Substitutions in an antibody Fv against S-adenosylmethionine decarboxylase proenzyme

The Fv covered a largely helical, charged face of S-adenosylmethionine decarboxylase proenzyme from Eubacteriales, with a strand along one side and loops along the other. Nothing was tested in the laboratory: all structures and effects on binding were computed.

Target sequence: MKYSGYHLVIDLFGCNFDQLENTEYIIEMLKKLARALDTKIVAKAFHKFHPQGFSGALIISESHITIHTWPEDAYIGIDIFTCSKCFDPRKIVAYLKENLIFKKVEIKEILRGKID

Starting design: VH: EVQLQQSGPELVQPGASVKISCKTSGYTFDFDFEHWVKQSHGKSLEWIGGILEEFDIYSYKQSFKDKATLTVDKSSSTAYMELNSLTSEDSAVYYCATLLFAYWGQGTLVTVSA VL: DILLTQSPAILSVSPGERVSFSCRASQSIRNSLHWFQQRINGSPRLLIEYAEKRQSGIPSRFSGSGSGTDFTLTINSVESEDIADYYCQQFYGKPRTFGSGTKLEIK

Folding the sequences together gives this model.
Amino acid sequence: MKYSGYHLVIDLFGCNFDQLENTEYIIEMLKKLARALDTKIVAKAFHKFHPQGFSGALIISESHITIHTWPEDAYIGIDIFTCSKCFDPRKIVAYLKENLIFKKVEIKEILRGKID
Amino acid sequence: EVQLQQSGPELVQPGASVKISCKTSGYTFDFDFEHWVKQSHGKSLEWIGGILEEFDIYSYKQSFKDKATLTVDKSSSTAYMELNSLTSEDSAVYYCATLLFAYWGQGTLVTVSA
Amino acid sequence: DILLTQSPAILSVSPGERVSFSCRASQSIRNSLHWFQQRINGSPRLLIEYAEKRQSGIPSRFSGSGSGTDFTLTINSVESEDIADYYCQQFYGKPRTFGSGTKLEIK
Repeated sequence: MKYSGYHLVIDLFGCNFDQLENTEYIIEMLKKLARALDTKIVAKAFHKFHPQGFSGALIISESHITIHTWPEDAYIGIDIFTCSKCFDPRKIVAYLKENLIFKKVEIKEILRGKID
Repeated sequence: EVQLQQSGPELVQPGASVKISCKTSGYTFDFDFEHWVKQSHGKSLEWIGGILEEFDIYSYKQSFKDKATLTVDKSSSTAYMELNSLTSEDSAVYYCATLLFAYWGQGTLVTVSA
Repeated sequence: DILLTQSPAILSVSPGERVSFSCRASQSIRNSLHWFQQRINGSPRLLIEYAEKRQSGIPSRFSGSGSGTDFTLTINSVESEDIADYYCQQFYGKPRTFGSGTKLEIK
């Protein structure tokens, strides 16, 4: 089977409110993640919500990384889409454990653009 | 190469305000925070705050929320910190820093005369 | 605020000796810790990012280790140019905080 893209959909539960409100930390963590995936950031969009919460999107050389935080729900949603690299989900989870506080992770790998 | 050039020393009266500049060269702002740090004589470093002006994101240490105002003029690649209502407690060297503190300005000495 | 406790306050060693600087956080900060050198009359200089990653241009005699609450900066063979104050900084929580520093003296 050949696919055009790989999409990791990641849910983190039991996150720490104060960490998720540290917008500078979240932005720097996203930049570090893009570097760790050996990819180049080509565009970005960020928005900090009032009274809390953050949405970020990075367009990377061959796809994107997005994040949306709900500090009030202790939750983060992250998706990583790529058309040229296959990221090992276990390495991604290890990176997230190093940088974020959470109690539970759920991850789905979705193969996109199946070619028969 | 990246360089941060700060404005020169300031000798100011109590109750006055001062505005310190930090010009970045060799680098365009690339969604990196501009940070400001205070160092009183013989003391450790104290984070004041950071600003990512392009996206209207800023953060202050609570004790500086009413003391410092951070701005950025993107067209001149210059960050500013204004300190108001100065007292002798504000006498210190003030640094700007960027790229997750990889690059620092040379420091600006502020002396508040008694 | 997350407190960083650096010990000892002063290290006095001979050239060529191995020296270690300790930084302890009041709560886990994972790997979100930087080490800085500040020479007399100088600006802080980033040595180690993210606890263990040496900055470009920093001599290989400098290394960092640790995660969670206990962190160590090591100089494996001290040189006279290493006379400085050394600070740790955490950026895991807001506000960012610095340790009180360790002064390195060379005999």

Residues are numbered sequentially along each chain, not by an antibody convention. Binder residues carry the label VH or VL, and unlabelled residues belong to the target. At the start, VH reached from helical Glu24, Glu28 and Lys31 to the strand bearing Phe46, while VL lay mainly over Asn22, Tyr25 and Ile101. Each variant was made from, and compared with, the working design, the best up to that point.

(1) VH F33H came out behind in the prediction. VH Phe33, in CDR-H1, had packed against Glu24 and Ile27. The smaller, more polar histidine may have suited that spot less well, but the variant could not be docked with confidence.

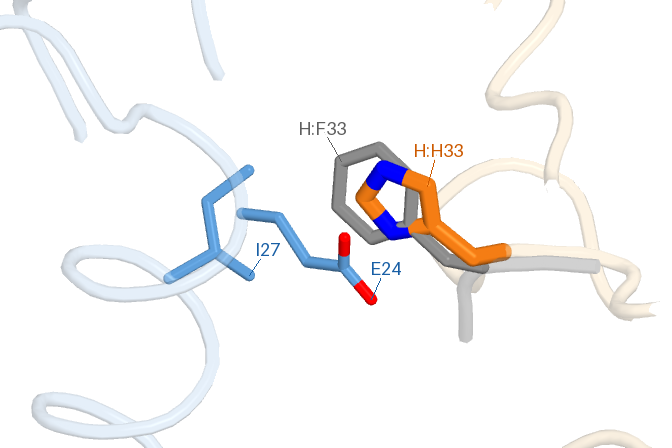
VH F33H beside Glu24 and Ile27, with the old side chain gray, the new one orange and target residues blue. Each close-up shows one of several predicted models, with close polar atoms joined by dashes; the text follows the consensus of the predictions, so the two can differ.

(2) VH F33L was predicted to be strongly deleterious. Leucine kept the hydrophobic character but gave up the flat ring that had rested on Glu24 and Ile27. No reliable complex emerged, though hydrophobicity alone seemed insufficient here.

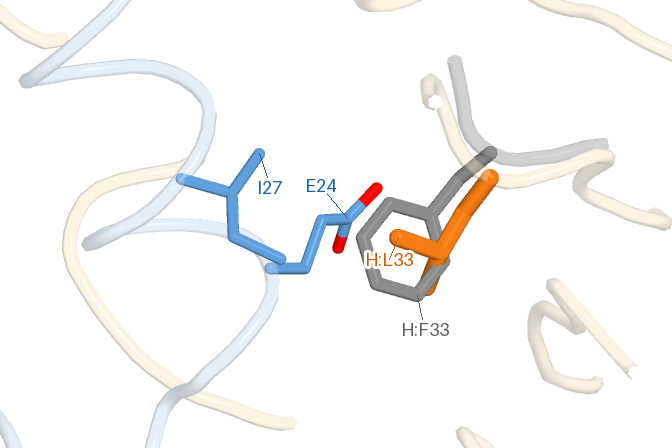
VH F33L near Glu24 and Ile27, overlaid on the earlier pose.

(3) With VL G93N, predicted affinity fell. The CDR-L3 glycine had only grazed Asn22. Asparagine offered a hydrogen-bonding amide, but its placement was uncertain, and so slight an original contact did not explain the loss.

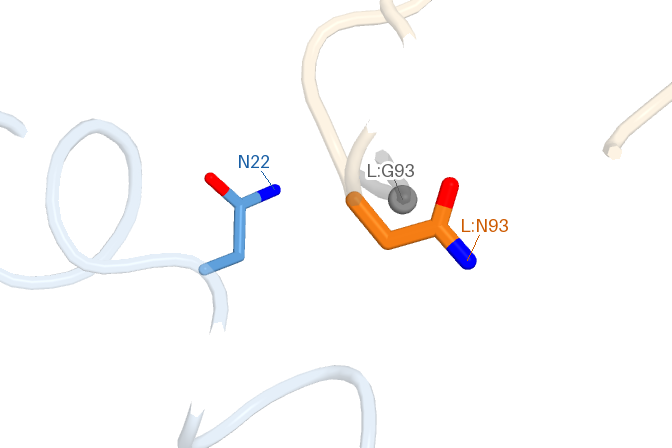
VL G93N near Asn22, overlaid on the earlier pose.

(4) VH H35R was computed to be unfavorable. VH His35, in CDR-H1, had sat just within reach of Glu24. Arginine could in principle pair with that carboxylate, yet the binding mode became uncertain, perhaps because the side chain was too long.

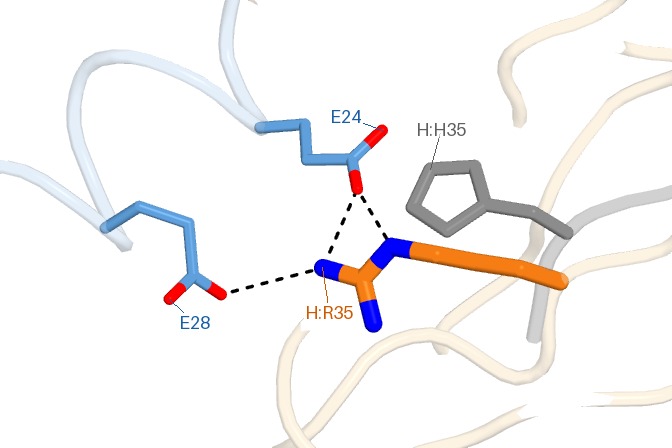
VH H35R with Glu24 and Glu28.

(5) VH D32L was predicted to weaken binding. It removed the CDR-H1 carboxylate that had formed a salt bridge with Lys31. The model could not place this variant reliably, but leaving the lysine without its partner was a plausible cause.

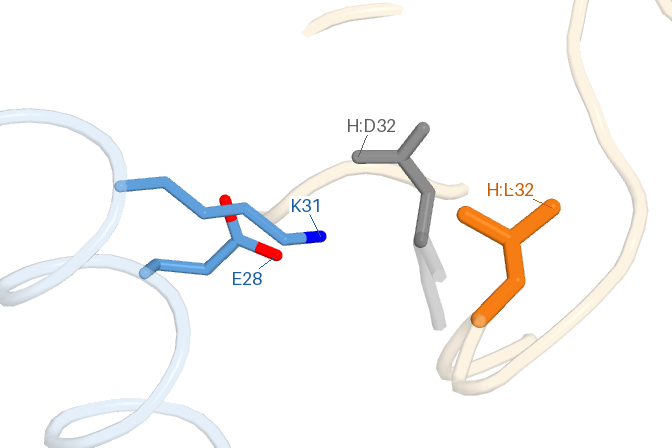
VH D32L with Glu28 and Lys31.

(6) The prediction put VH L52V behind. VH Leu52, in CDR-H2, had packed against Phe46. The shorter valine may have failed to reach the ring, although there was no dependable structure to confirm this.

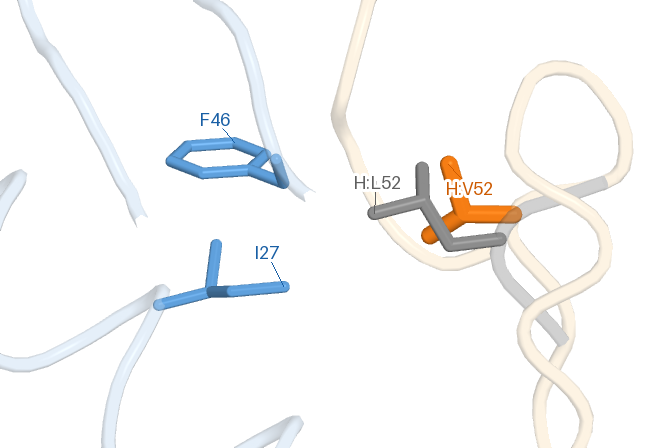
VH L52V with Ile27 and Phe46.

(7) VH F33H + VL Y92H came out far behind in the prediction, with no trustworthy pose. VH Phe33 had rested on Glu24 and Ile27. VL Tyr92, in CDR-L3, had packed on Gln19, Tyr25 and Ile101, hydrogen bonding to Gln19 and, through its backbone, to Asn22. The pair fared worse than VH F33H alone, suggesting that a polar imidazole also suited this largely nonpolar patch poorly.

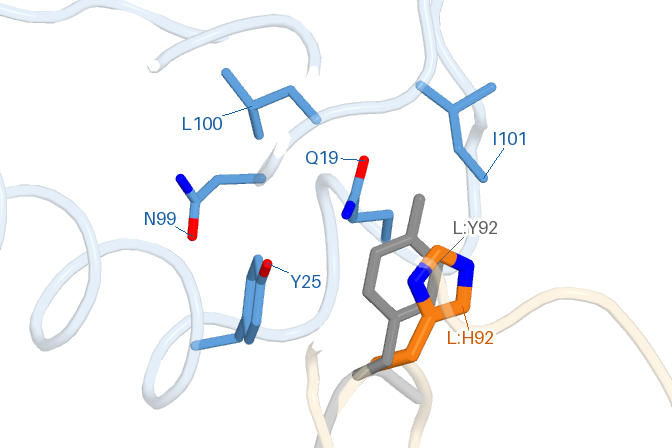
VL Y92H near Gln19, Tyr25 and Ile101, overlaid on the earlier pose.

(8) VH F55W lowered predicted affinity. VH Phe55, in CDR-H2, had lain against Ala45 and Phe46. The larger indole may have crowded the strand, though its position could not be established.

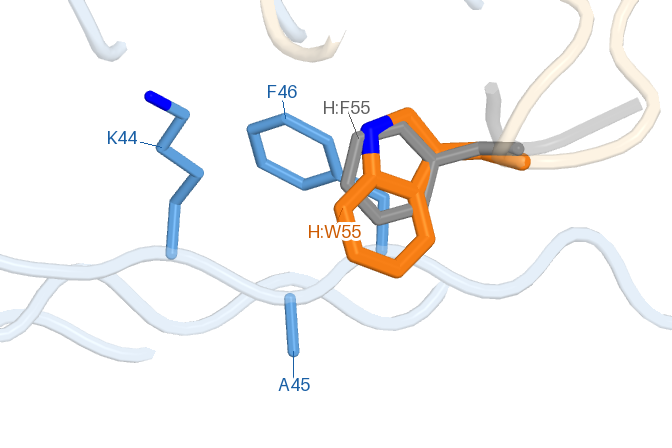
VH F55W with Lys44, Ala45 and Phe46.

(9) VL Y92F was predicted to strengthen binding and became the working design. Removing the hydroxyl cost the hydrogen bond to Gln19, but the ring still packed on Gln19 and Ile101, and the backbone bond to Asn22 survived. Packing on Tyr25 lapsed, as did the VL Ser32 hydrogen bond to it, while VL Phe91 gained a backbone bond to Asn22. The site appeared to value the ring more than its hydroxyl.

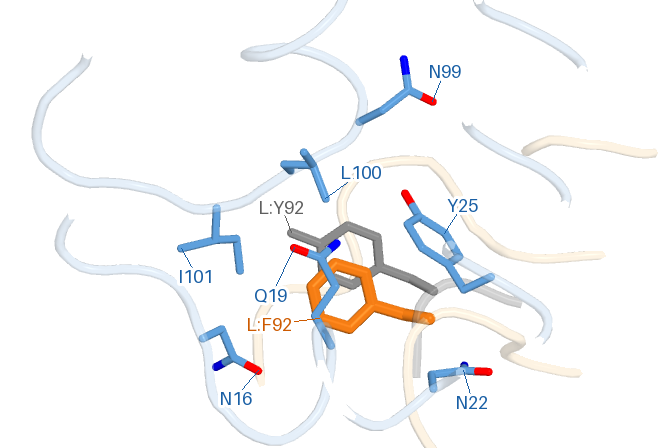
VL Y92F among Gln19, Asn22, Tyr25 and Ile101.

(10) VH F33L, now on the VL Phe92 background, was again computed to be highly unfavorable. Exchanging the ring on Glu24 and Ile27 for a branched chain once more left the docking unresolved. The change in VL had not made leucine acceptable.

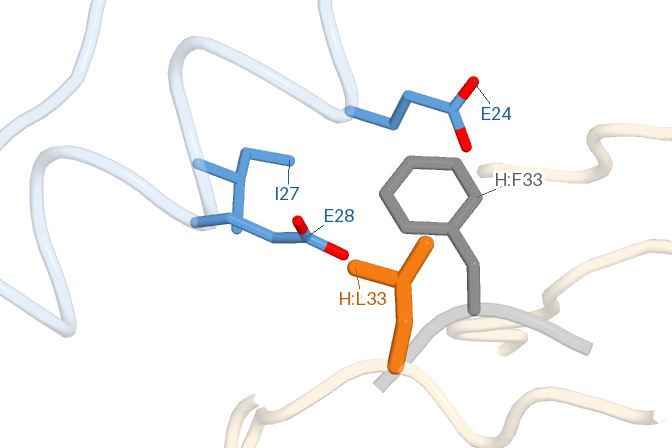
VH F33L with Glu24, Ile27 and Glu28.

(11) Predicted affinity fell sharply with VH H35L. In the working design, VH His35 had hydrogen bonded to Glu24, which leucine could not do. Although no credible complex was obtained, this and the arginine result suggested a need for a compact polar partner.

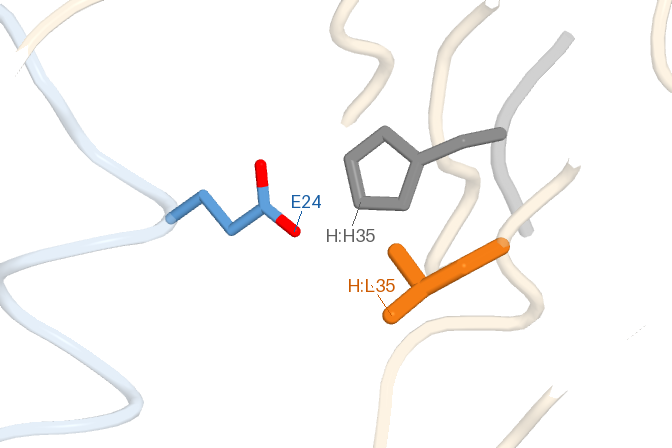
VH H35L beside Glu24.

(12) VH F55L came out ahead in the prediction and was carried forward. Phenylalanine had by then spanned Lys44, Ala45 and Phe46, whereas leucine kept only Phe46. VH Ile57 gained packing on Lys48 and VL Arg96 a hydrogen bond to Asn22, while VH Phe31 lost its contacts with Ile27 and Lys31. Given the tryptophan result, less bulk may have let the Fv settle better against the strand.

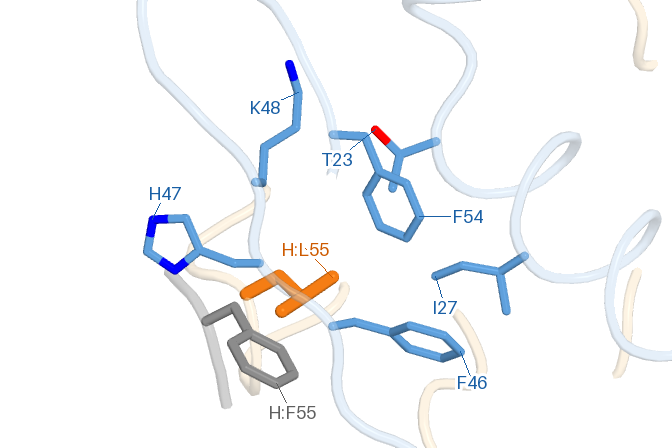
VH F55L near Phe46 and Lys48, with the old binder overlaid on the new pose.

(13) VH F31N + VH F33Y was predicted to be deleterious. In CDR-H1, VH Asn31 kept the contact with Phe46 but lost Lys44, and VH Tyr33 kept Glu24 but lost Thr23. VH Ile57 also left Lys48. Both substitutions added polarity and packing diminished, but neither could be blamed alone.

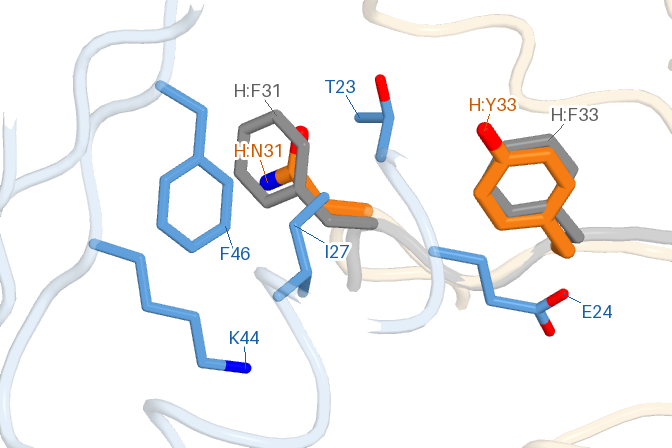
VH F31N + VH F33Y with Thr23, Glu24, Lys44 and Phe46.

(14) VL F91Y was predicted to weaken binding. The CDR-L3 phenylalanine had packed on Tyr25 and made a backbone hydrogen bond to Asn22, whereas tyrosine only brushed them. VL Arg30 also lost its bond to the Lys97 backbone. The added hydroxyl may have unseated the ring.

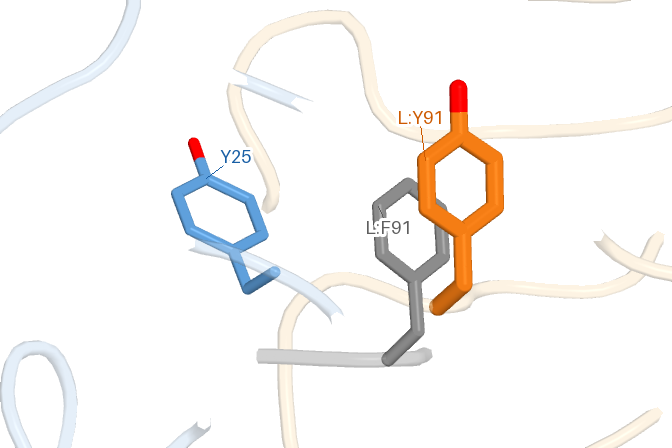
VL F91Y beside Tyr25.

(15) VL G93F raised predicted affinity and joined the working design. Glycine had skimmed Asn22, and the new ring only skimmed Ile101. Elsewhere, VL Phe92 packed on Tyr25 and VL Asn31 on Glu98, while VH Leu100 lost Glu24, VL Arg30 lost Ile101 and VL Phe91 lost its bond to Asn22. Any benefit may have come from this repositioning, as the ring's own contact explained little.

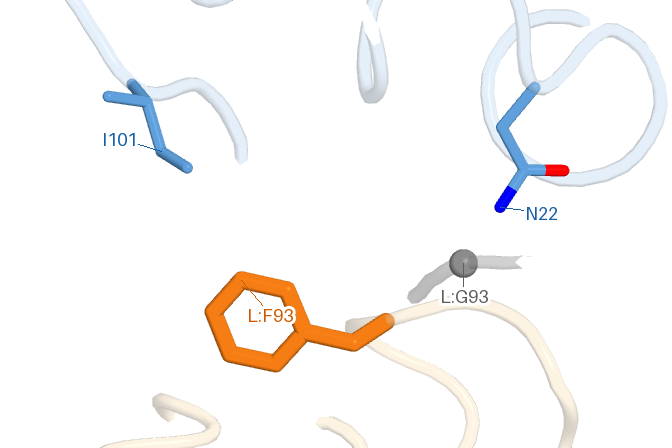
VL G93F with Asn22 and Ile101.

(16) VL F93L fell behind in the prediction. Like phenylalanine, leucine made only marginal contact with Ile101. It also grazed Gln19, and VL Lys94 gained packing on Asn22. These contacts did not account for the decline, but the series at this position pointed to a preference for the aromatic ring.

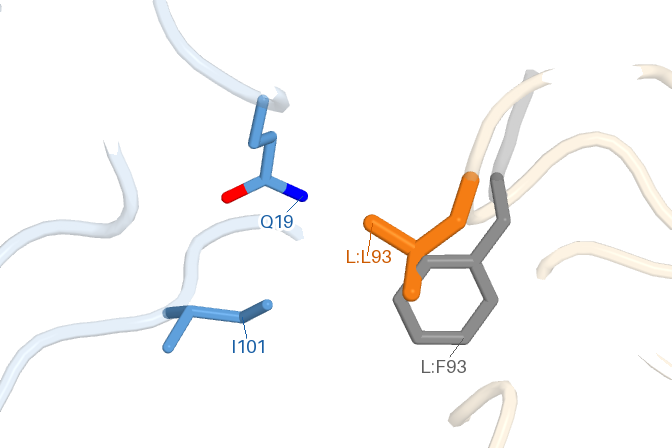
VL F93L with Gln19 and Ile101.

(17) VH F33A + VH L100M was predicted to be beneficial and was kept. Alanine still packed on Glu24, and methionine, in CDR-H3, packed on Glu28 as leucine had. VL Phe93 now packed on Ile101, and VL Lys94 on Asn22. A smaller side chain and a more flexible one may together have eased the fit against the helix, but their contributions were not separated. The ring at VH 33 was thus dispensable in this setting, despite the earlier losses.

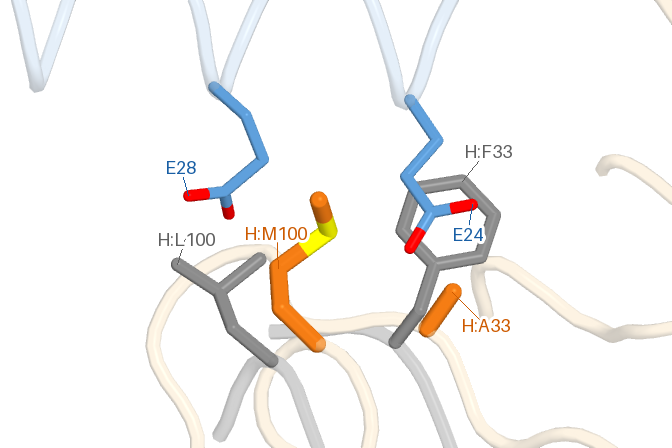
VH F33A + VH L100M with Glu24 and Glu28.

That variant was the best overall, far ahead of the start in the prediction and with a confidently modelled interface. It carried VH F33A + F55L + L100M and VL Y92F + G93F.

Final design: VH: EVQLQQSGPELVQPGASVKISCKTSGYTFDFDAEHWVKQSHGKSLEWIGGILEELDIYSYKQSFKDKATLTVDKSSSTAYMELNSLTSEDSAVYYCATLMFAYWGQGTLVTVSA VL: DILLTQSPAILSVSPGERVSFSCRASQSIRNSLHWFQQRINGSPRLLIEYAEKRQSGIPSRFSGSGSGTDFTLTINSVESEDIADYYCQQFFFKPRTFGSGTKLEIK

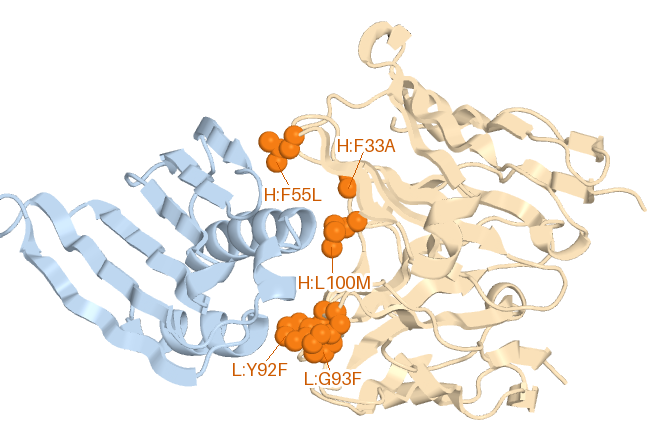
The final complex, with the target pale blue, the binder pale orange and side chains that differ from the start as orange spheres.

The predictions favored polar partners for the target's charged helix and nonpolar side chains on either side. Glu24 was met by a hydrogen bond from VH His35 and a salt bridge from VL Arg96, and Lys31 by the carboxylate of VH Asp32. VH Asp30 paired with Lys44 and VL Arg30 bonded to the Lys97 and Leu100 backbones, though neither was varied. Over Tyr25 and Ile101, phenylalanine was preferred at VL 91, 92 and 93. Near Phe46, the preference was for leucine at VH 52 and 55, with VH Phe31 retained. Alanine at VH 33 and methionine at VH 100 were supported only as a pair.

The predictions disfavored hydroxyls on the VL 91 and 92 rings, asparagine or leucine at VL 93, extra bulk at VH 55, valine at VH 52, histidine or leucine at VH 33, arginine or leucine at VH 35, and leucine in place of VH Asp32. Like charges remained close between VH Asp32 and Glu28 and between VL Lys53 and Arg35, and their cost was not isolated.